The starting design is a nanobody set against a helical face of the large ribosomal subunit protein uL29 from Trichormus variabilis.

Target: MPLPKISEARELSDERLVEEITAVKKQLFQLRLQKATRQLDKPHQFRHARHRLAQLLTVEGERKRAAATQSPQE

Starting nanobody: QVQLVESGGGLVQPGGRLRLSCAASGFTSRIIMAQWYRQSPGTERELVAAIITSDGSTDYGDSVKGRFTISRDNAKTTVYLEMNSLKPEDTATYYCSADDADGTYWGRGTQVTVSS

This is the structural model for those sequences.
């Protein structure tokens, strides 16, 4: 499974971005909990999820900064 | 160089409390998630608590819910584990762990012994 690309995160609407961040956070918790008995067949999923979350948070930060700079009145 | 250094372990009586600390240094990327694991001899390492640094959301292993609290101090990149109502079953080496986008990093561990 290839690592995710930030371009994929940039295609998301603001609403989808929030949903994806929440979903990937839950995925990370689930992958950590599975370690108790399970599933070394998921190491690529864990690395993918880490990268995905980092990218989603980067896009979120970019949009927040862009929104802040567009607010000032001329 | 990434380093995680745990402290605060020790010997306590059942019903006691301890606070573990994990000082993180050397990260060049944002820490995404941090966690505490524990391991007793002859067992597999188990997740105790985890926190996502962006919003402070947490999750816990079933055996510690309601007794342990994970938290962090963003200014110092320090992660804590507040342990209350300690039981002999909590006796283990506790490891701090943290993730950035590129990897998972581990501390050396600190011993917690709850003796009856």
């Amino acid at each position: 499974m290839p690592l995710p690309k930030i371009s994929e995160a940039r295609e998301l609407s603001d609403e989808r971005l929030v949903e994806e961040i929440t979903a990937v956070k839950k995925q990370l918790f689930q992958l950590r909990l599975q370690k108790a008995t399970r599933q070394l067949d998921k190491p690529h999923q864990f690395r993918h999820a880490r990268h995905r979350l980092a990218q989603l948070l980067t896009v979120e930060g970019e949009r927040k900064r862009a929104a802040a700079t567009q607010s000032p009145q001329e | 160089q990434v380093q995680l250094v745990e402290s605060g372990g020790g010997l306590v009586q059942p019903g006691g409390r301890l606070r573990l600390s994990c000082a993180a240094s050397g990260f060049t990327s944002r820490i995404i998630m941090a966690q505490w694991y524990r391991q007793s001899p002859g067992t597999e390492r188990e997740l105790v608590a985890a926190i996502i640094t962006s919003d402070g959301s947490t999750d816990y292993g079933d055996s510690v819910k309601g007794r342990f609290t994970i938290s962090r101090d963003n200014a110092k990149t320090t992660v804590y584990l507040e342990m209350n109502s300690l039981k002999p079953e909590d006796t283990a080496t506790y490891y701090c762990s943290a993730d950035d986008a590129d990897g998972t990093y581990w501390g050396r561990g600190t011993q917690v012994t709850v003796s009856s």

Numbering runs sequentially along each chain, without an antibody scheme. Every structure and binding effect here is a computational judgment of a modelled interface, not a measurement.

The binder's Met33, Ala50 and Ile52 gather around the target's Phe29. In CDR2, Asp55 forms a salt bridge with target Lys25; in CDR3, Asp99 forms one with target Arg32 and lies against Arg50. This design is the first incumbent, the best so far. Swaps always refer to the binder.

## Variant 1

Q: What does S54H do in CDR2?

A: The predicted effect is neutral, so the incumbent stays. Ser54 hydrogen-bonds to target Lys25, whereas histidine bonds to Glu60; both touch Leu57. The pose shifts, and the binder's Tyr37 and Thr104 lose contacts with target Arg32, so gains and losses may cancel.

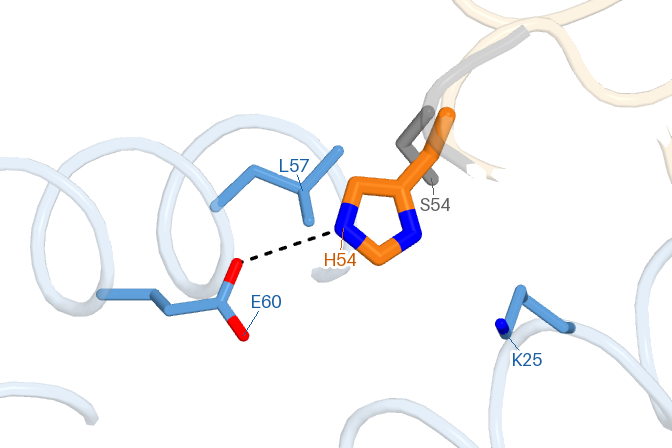
S54H near target Lys25, Leu57 and Glu60, with the old side chain gray, the new one orange and target residues blue. These views use one predicted model apiece and draw its polar contacts as dashes; the text goes by what most predictions agree on, which may be fewer bonds.

## Variant 2

Q: How does D99Q fare in CDR3?

A: Its predicted effect is negative, and it is dropped. Asp99 pairs with target Arg32, but neutral glutamine cannot form a salt bridge. That is a plausible cause, though the variant has no reliable pose to inspect.

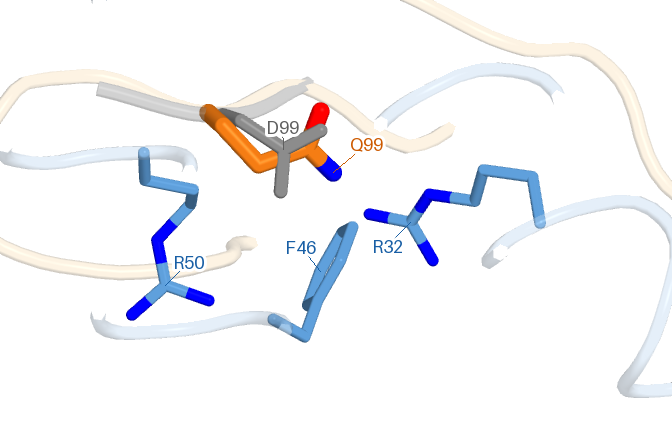
D99Q laid onto the earlier pose, with target Arg32, Phe46 and Arg50.

## Variant 3

Q: What comes of combining S54H, D55E, S57E and G103Y?

A: The predicted effect is strongly positive, and all four swaps enter the new incumbent. His54 now hydrogen-bonds to target Lys25 as well as Glu60, and Glu55 keeps the salt bridge to Lys25. Where Ser57 only grazed the target, Glu57 rests against Lys25 and Phe29 and pairs with the lysine's charge. Tyr103, like the glycine before it, just brushes target Arg50, while the binder's Asp99 gains a salt bridge there. Surrounding Lys25 with partners probably helps, but no single swap can take the credit.

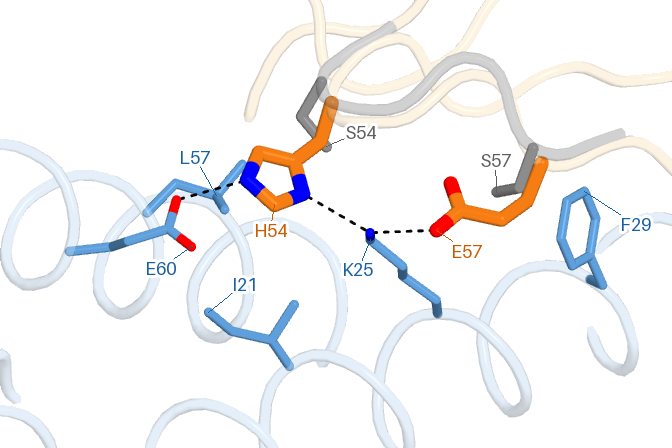
S54H and S57E with target Ile21, Lys25, Phe29, Leu57 and Glu60.

## Variant 4

Q: Where do R30T, I52L, D99E and D100F lead?

A: To a strongly negative predicted effect, leaving the incumbent in place. In CDR1, Arg30 reaches target Leu57 and Thr58, but the shorter threonine holds no lasting contact. Leu52 keeps the isoleucine's partners, Glu99 keeps its salt bridges but no longer nestles against target Phe46 and Arg50, and Phe100 stays peripheral. The fit seems looser, though the blame cannot be assigned.

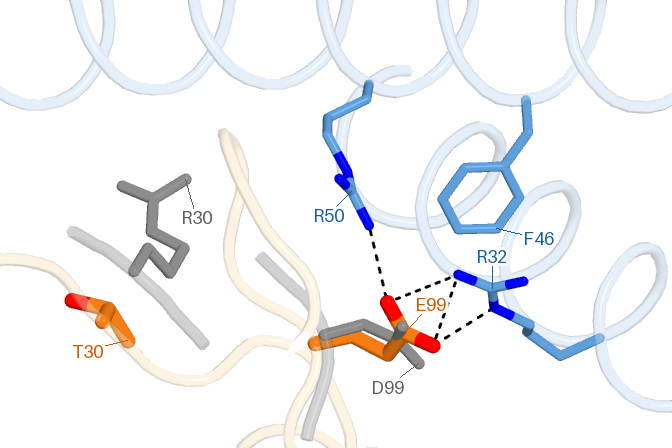
D99E and R30T, with the old binder laid onto the new pose, and target Arg32, Phe46 and Arg50.

## Variant 5

Q: What about R30Y, A50P, E55D and D102N?

A: The predicted effect is negative by a wide margin, and none is kept. Tyr30 loses the hydrogen bond to target Thr58. Pro50 still touches Phe29, and Asn102 still bonds to His51, adding a backbone bond to Arg50. Asp55 retains its salt bridge, but the binder's His54 lets go of target Lys25 and Glu57 sits less closely against it. A weaker hold on that lysine may contribute.

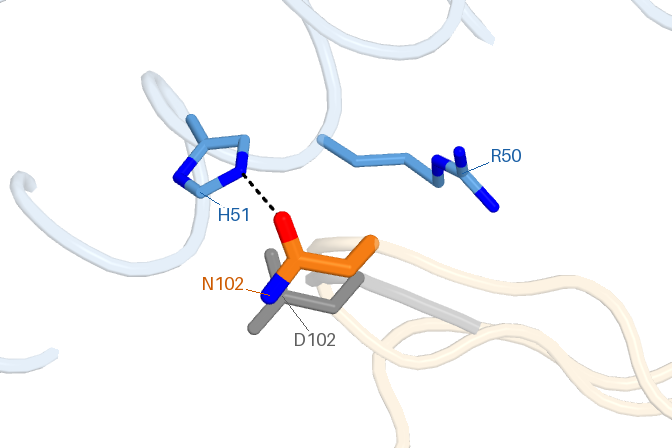
D102N with target Arg50 and His51.

## Variant 6

Q: What happens with D59W in CDR2?

A: The predicted effect is positive, and Trp59 joins the incumbent. Both the old and new side chains lie against target Phe29 and Leu33. A broad aromatic ring probably suits this nonpolar patch better than a carboxylate, which is costly to pull out of water.

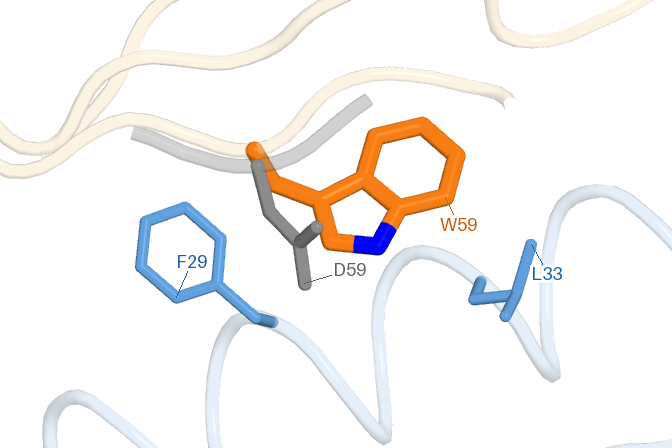
D59W with target Phe29 and Leu33.

## Variant 7

Q: How does the one-carbon trim I52V fare?

A: Its predicted effect is strongly negative, so isoleucine stays. Ile52 touches target Lys25, Leu28 and Phe29, while valine falls short of Leu28. The binder's Met33, Gln35 and Leu47 also lose contacts, suggesting that filling this spot helps seat the wider interface.

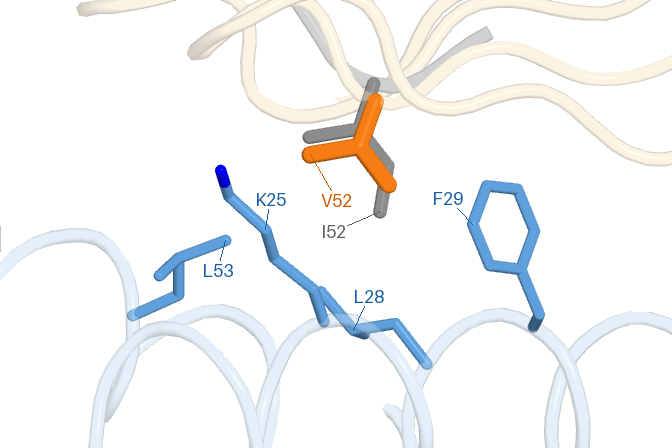
I52V with target Lys25, Leu28, Phe29 and Leu53.

## Variant 8

Q: What follows from I51R, I52V, D99E and Y103W?

A: A large negative effect is predicted, and the set is discarded. Arg51 finds no stable partner, and Val52 keeps only target Lys25. Glu99 pairs with Arg32 but loses Arg50, and Trp103 lacks the backbone hydrogen bond that Tyr103 makes to Arg50 in the incumbent. I52V is costly alone, so the other swaps cannot be judged separately.

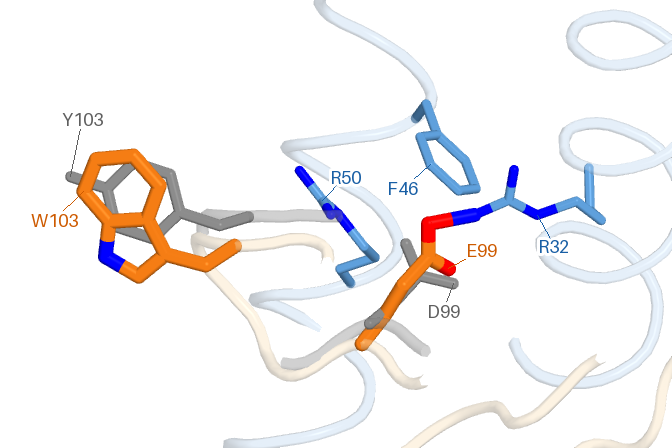
D99E and Y103W with target Arg32, Phe46 and Arg50.

## Variant 9

Q: What does the larger ring of I52W do?

A: Here the predicted effect is sharply negative, and the incumbent stands. No dependable pose emerges. Tryptophan may be too bulky for the space among target Lys25, Leu28 and Phe29; with valine also unfavorable, the site appears to need a close match in shape.

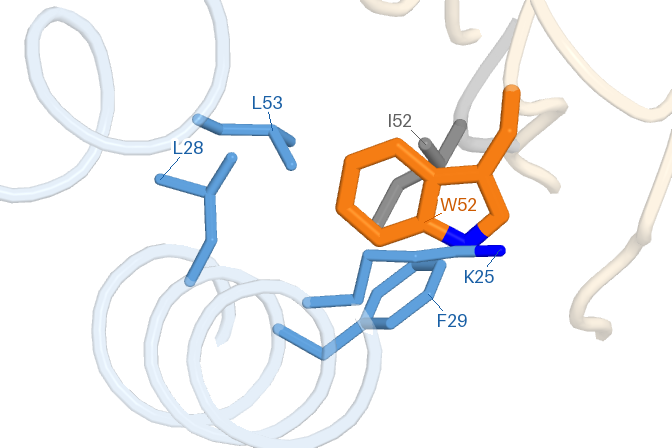
I52W with target Lys25, Leu28, Phe29 and Leu53.

## Variant 10

Q: How do I52F, D100G, D102R and Y103H fare together?

A: Their predicted effect is strongly negative, and none carries forward. Phe52 keeps target Phe29 but trades Lys25 and Leu28 for Lys26. Gly100's backbone bonds to Lys25 instead of Arg50, Arg102 leaves the aspartate's partners Arg47 and His51 for Leu57, and His103 drifts out of contact. CDR3 appears to have left its original site.

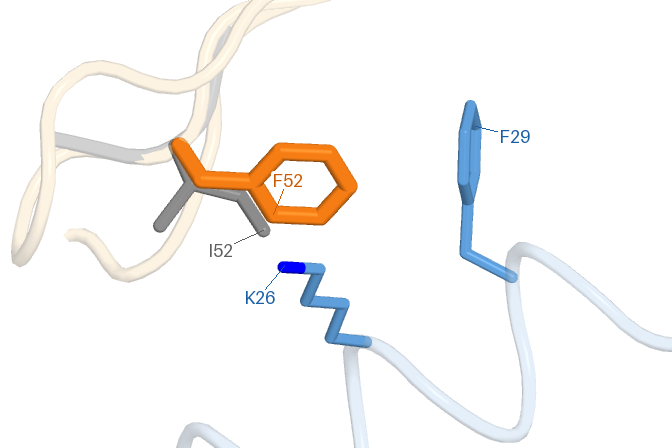
I52F, with the old binder laid onto the new pose, and target Lys26 and Phe29.

## Variant 11

Q: What results from R30K, D100Y, D102Y and Y103V?

A: The effect is predicted to be heavily negative, so the incumbent holds. In the incumbent, Arg30 touches target Leu57, the backbone at 100 and 103 bonds to Arg50, and Asp102 pairs with Arg47. Removing acids beside these arginines could hurt, but the variant's pose is too uncertain to tell.

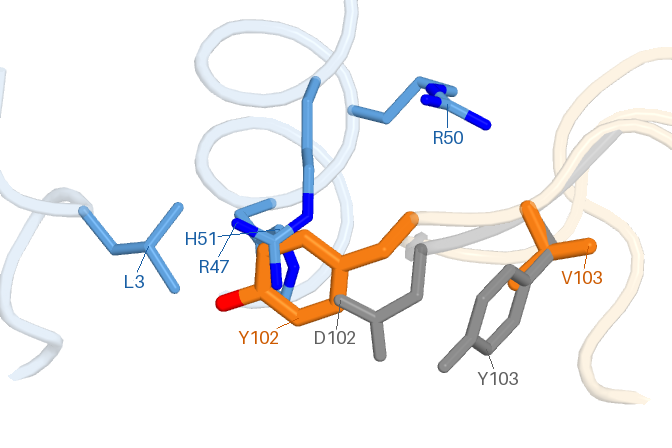
D102Y and Y103V laid onto the earlier pose, with target Leu3, Arg47, Arg50 and His51.

## Variant 12

Q: What does the charge reversal D99K do?

A: Its predicted effect is strongly negative, and it is set aside. Asp99 bridges target Arg32 and Arg50, so lysine would put a positive charge between like charges. Repulsion is a likely reason, although no trustworthy pose is available.

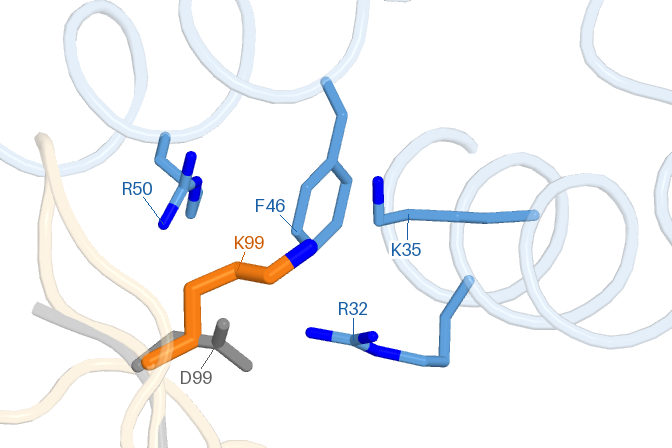
D99K laid onto the earlier pose, with target Arg32, Lys35, Phe46 and Arg50.

## Variant 13

Q: How does T53P in CDR2 turn out?

A: A positive effect is predicted, and Pro53 enters the incumbent. Neither residue makes lasting contact with the target, and the binder's Met33 merely trades target Phe46 for Leu28. The contacts do not explain the gain; proline may steady the loop carrying Ile52 and His54.

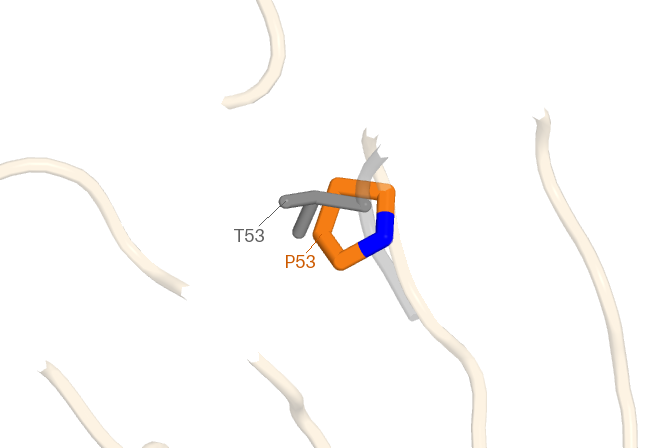
T53P, with no target residue close enough to be drawn.

## Variant 14

Q: What happens with E55D alone?

A: The predicted effect is negative, so Glu55 stays. Aspartate keeps the salt bridge to target Lys25 and avoids the like charge of Glu60. However, the binder's His54 loses Lys25, and Ile52 loses Leu28. The longer glutamate may reach the lysine while leaving its neighbors better placed.

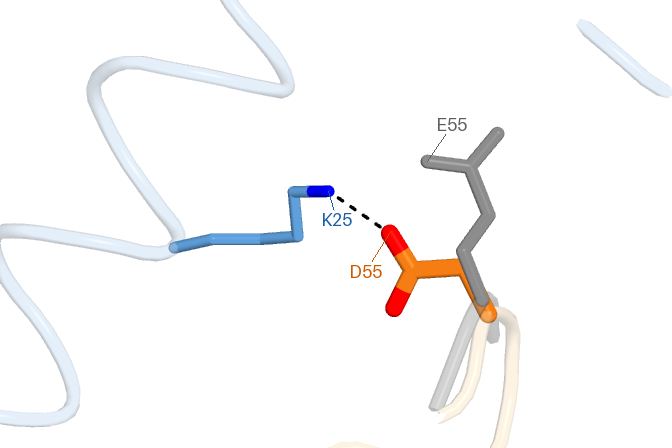
E55D with target Lys25.

## Variant 15

Q: What is the result of D99A?

A: The predicted effect is negative and large, and Asp99 is retained. Alanine still touches target Arg50 but gives up Phe46 and the salt bridges to Arg32 and Arg50. Together with the glutamine and lysine results, this points to a need for negative charge here.

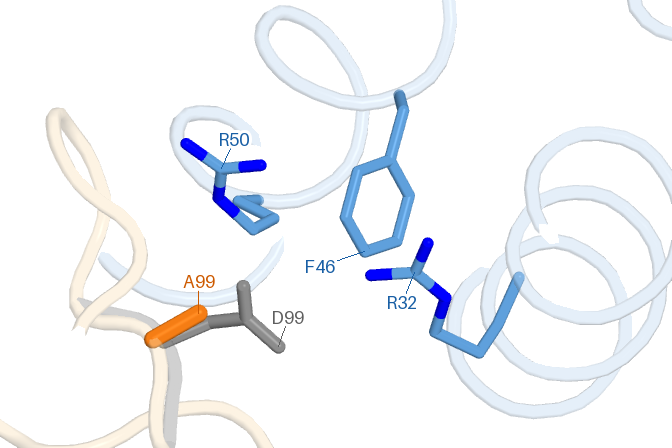
D99A with target Arg32, Phe46 and Arg50.

## Variant 16

Q: What do E55D, E57I, D102R and Y103K produce?

A: A strongly negative predicted effect, and the incumbent remains. Asp55 still pairs with target Lys25, but Ile57 keeps only Phe29. Arg102 loses Arg47 and His51, although it and Lys103 make backbone bonds to Arg50. Losing acids and adding positive charge probably suits this basic surface poorly, and E55D is already unfavorable alone.

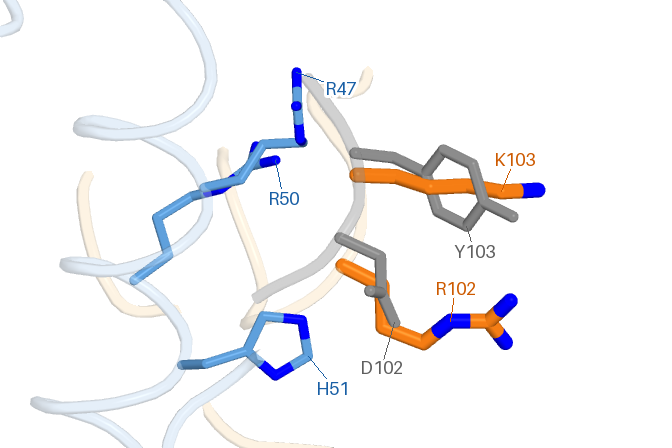
D102R and Y103K with target Arg47, Arg50 and His51.

## The overall best

Variant 13 is the best design, with predicted binding far better than the start and a confidently modelled interface. It carries T53P, S54H, D55E, S57E, D59W and G103Y.

Final nanobody: QVQLVESGGGLVQPGGRLRLSCAASGFTSRIIMAQWYRQSPGTERELVAAIIPHEGETWYGDSVKGRFTISRDNAKTTVYLEMNSLKPEDTATYYCSADDADYTYWGRGTQVTVSS

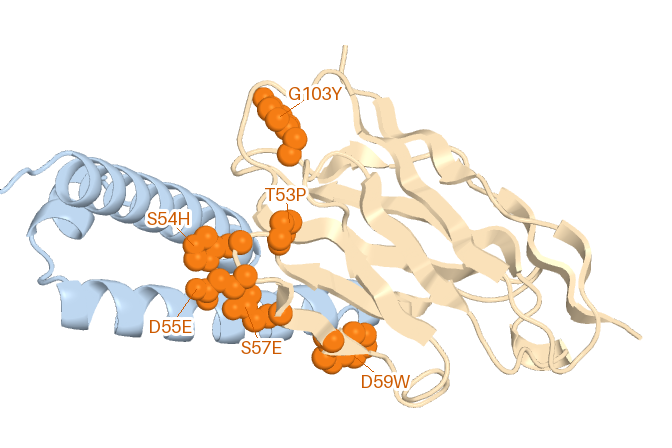
The final complex, with the target pale blue, the binder pale orange and side chains that differ from the start as orange spheres.

## What the target wants

The predictions favor acids facing the target's basic residues. The clearest case is binder Asp99, between target Arg32 and Arg50. Around target Lys25, the favored arrangement is His54, Glu55 and Glu57, with glutamate preferred to aspartate at 55. Binder Asp102 pairs with target Arg47, though it is only ever swapped alongside other residues.

On the nonpolar patch formed by target Leu28, Phe29 and Leu33, the predictions favor isoleucine at binder position 52 and tryptophan at 59, with Met33 alongside and proline at 53, possibly as a loop support. They argue against shrinking or enlarging Ile52, against neutralizing or reversing Asp99 and, more tentatively, against adding positive charge to CDR3.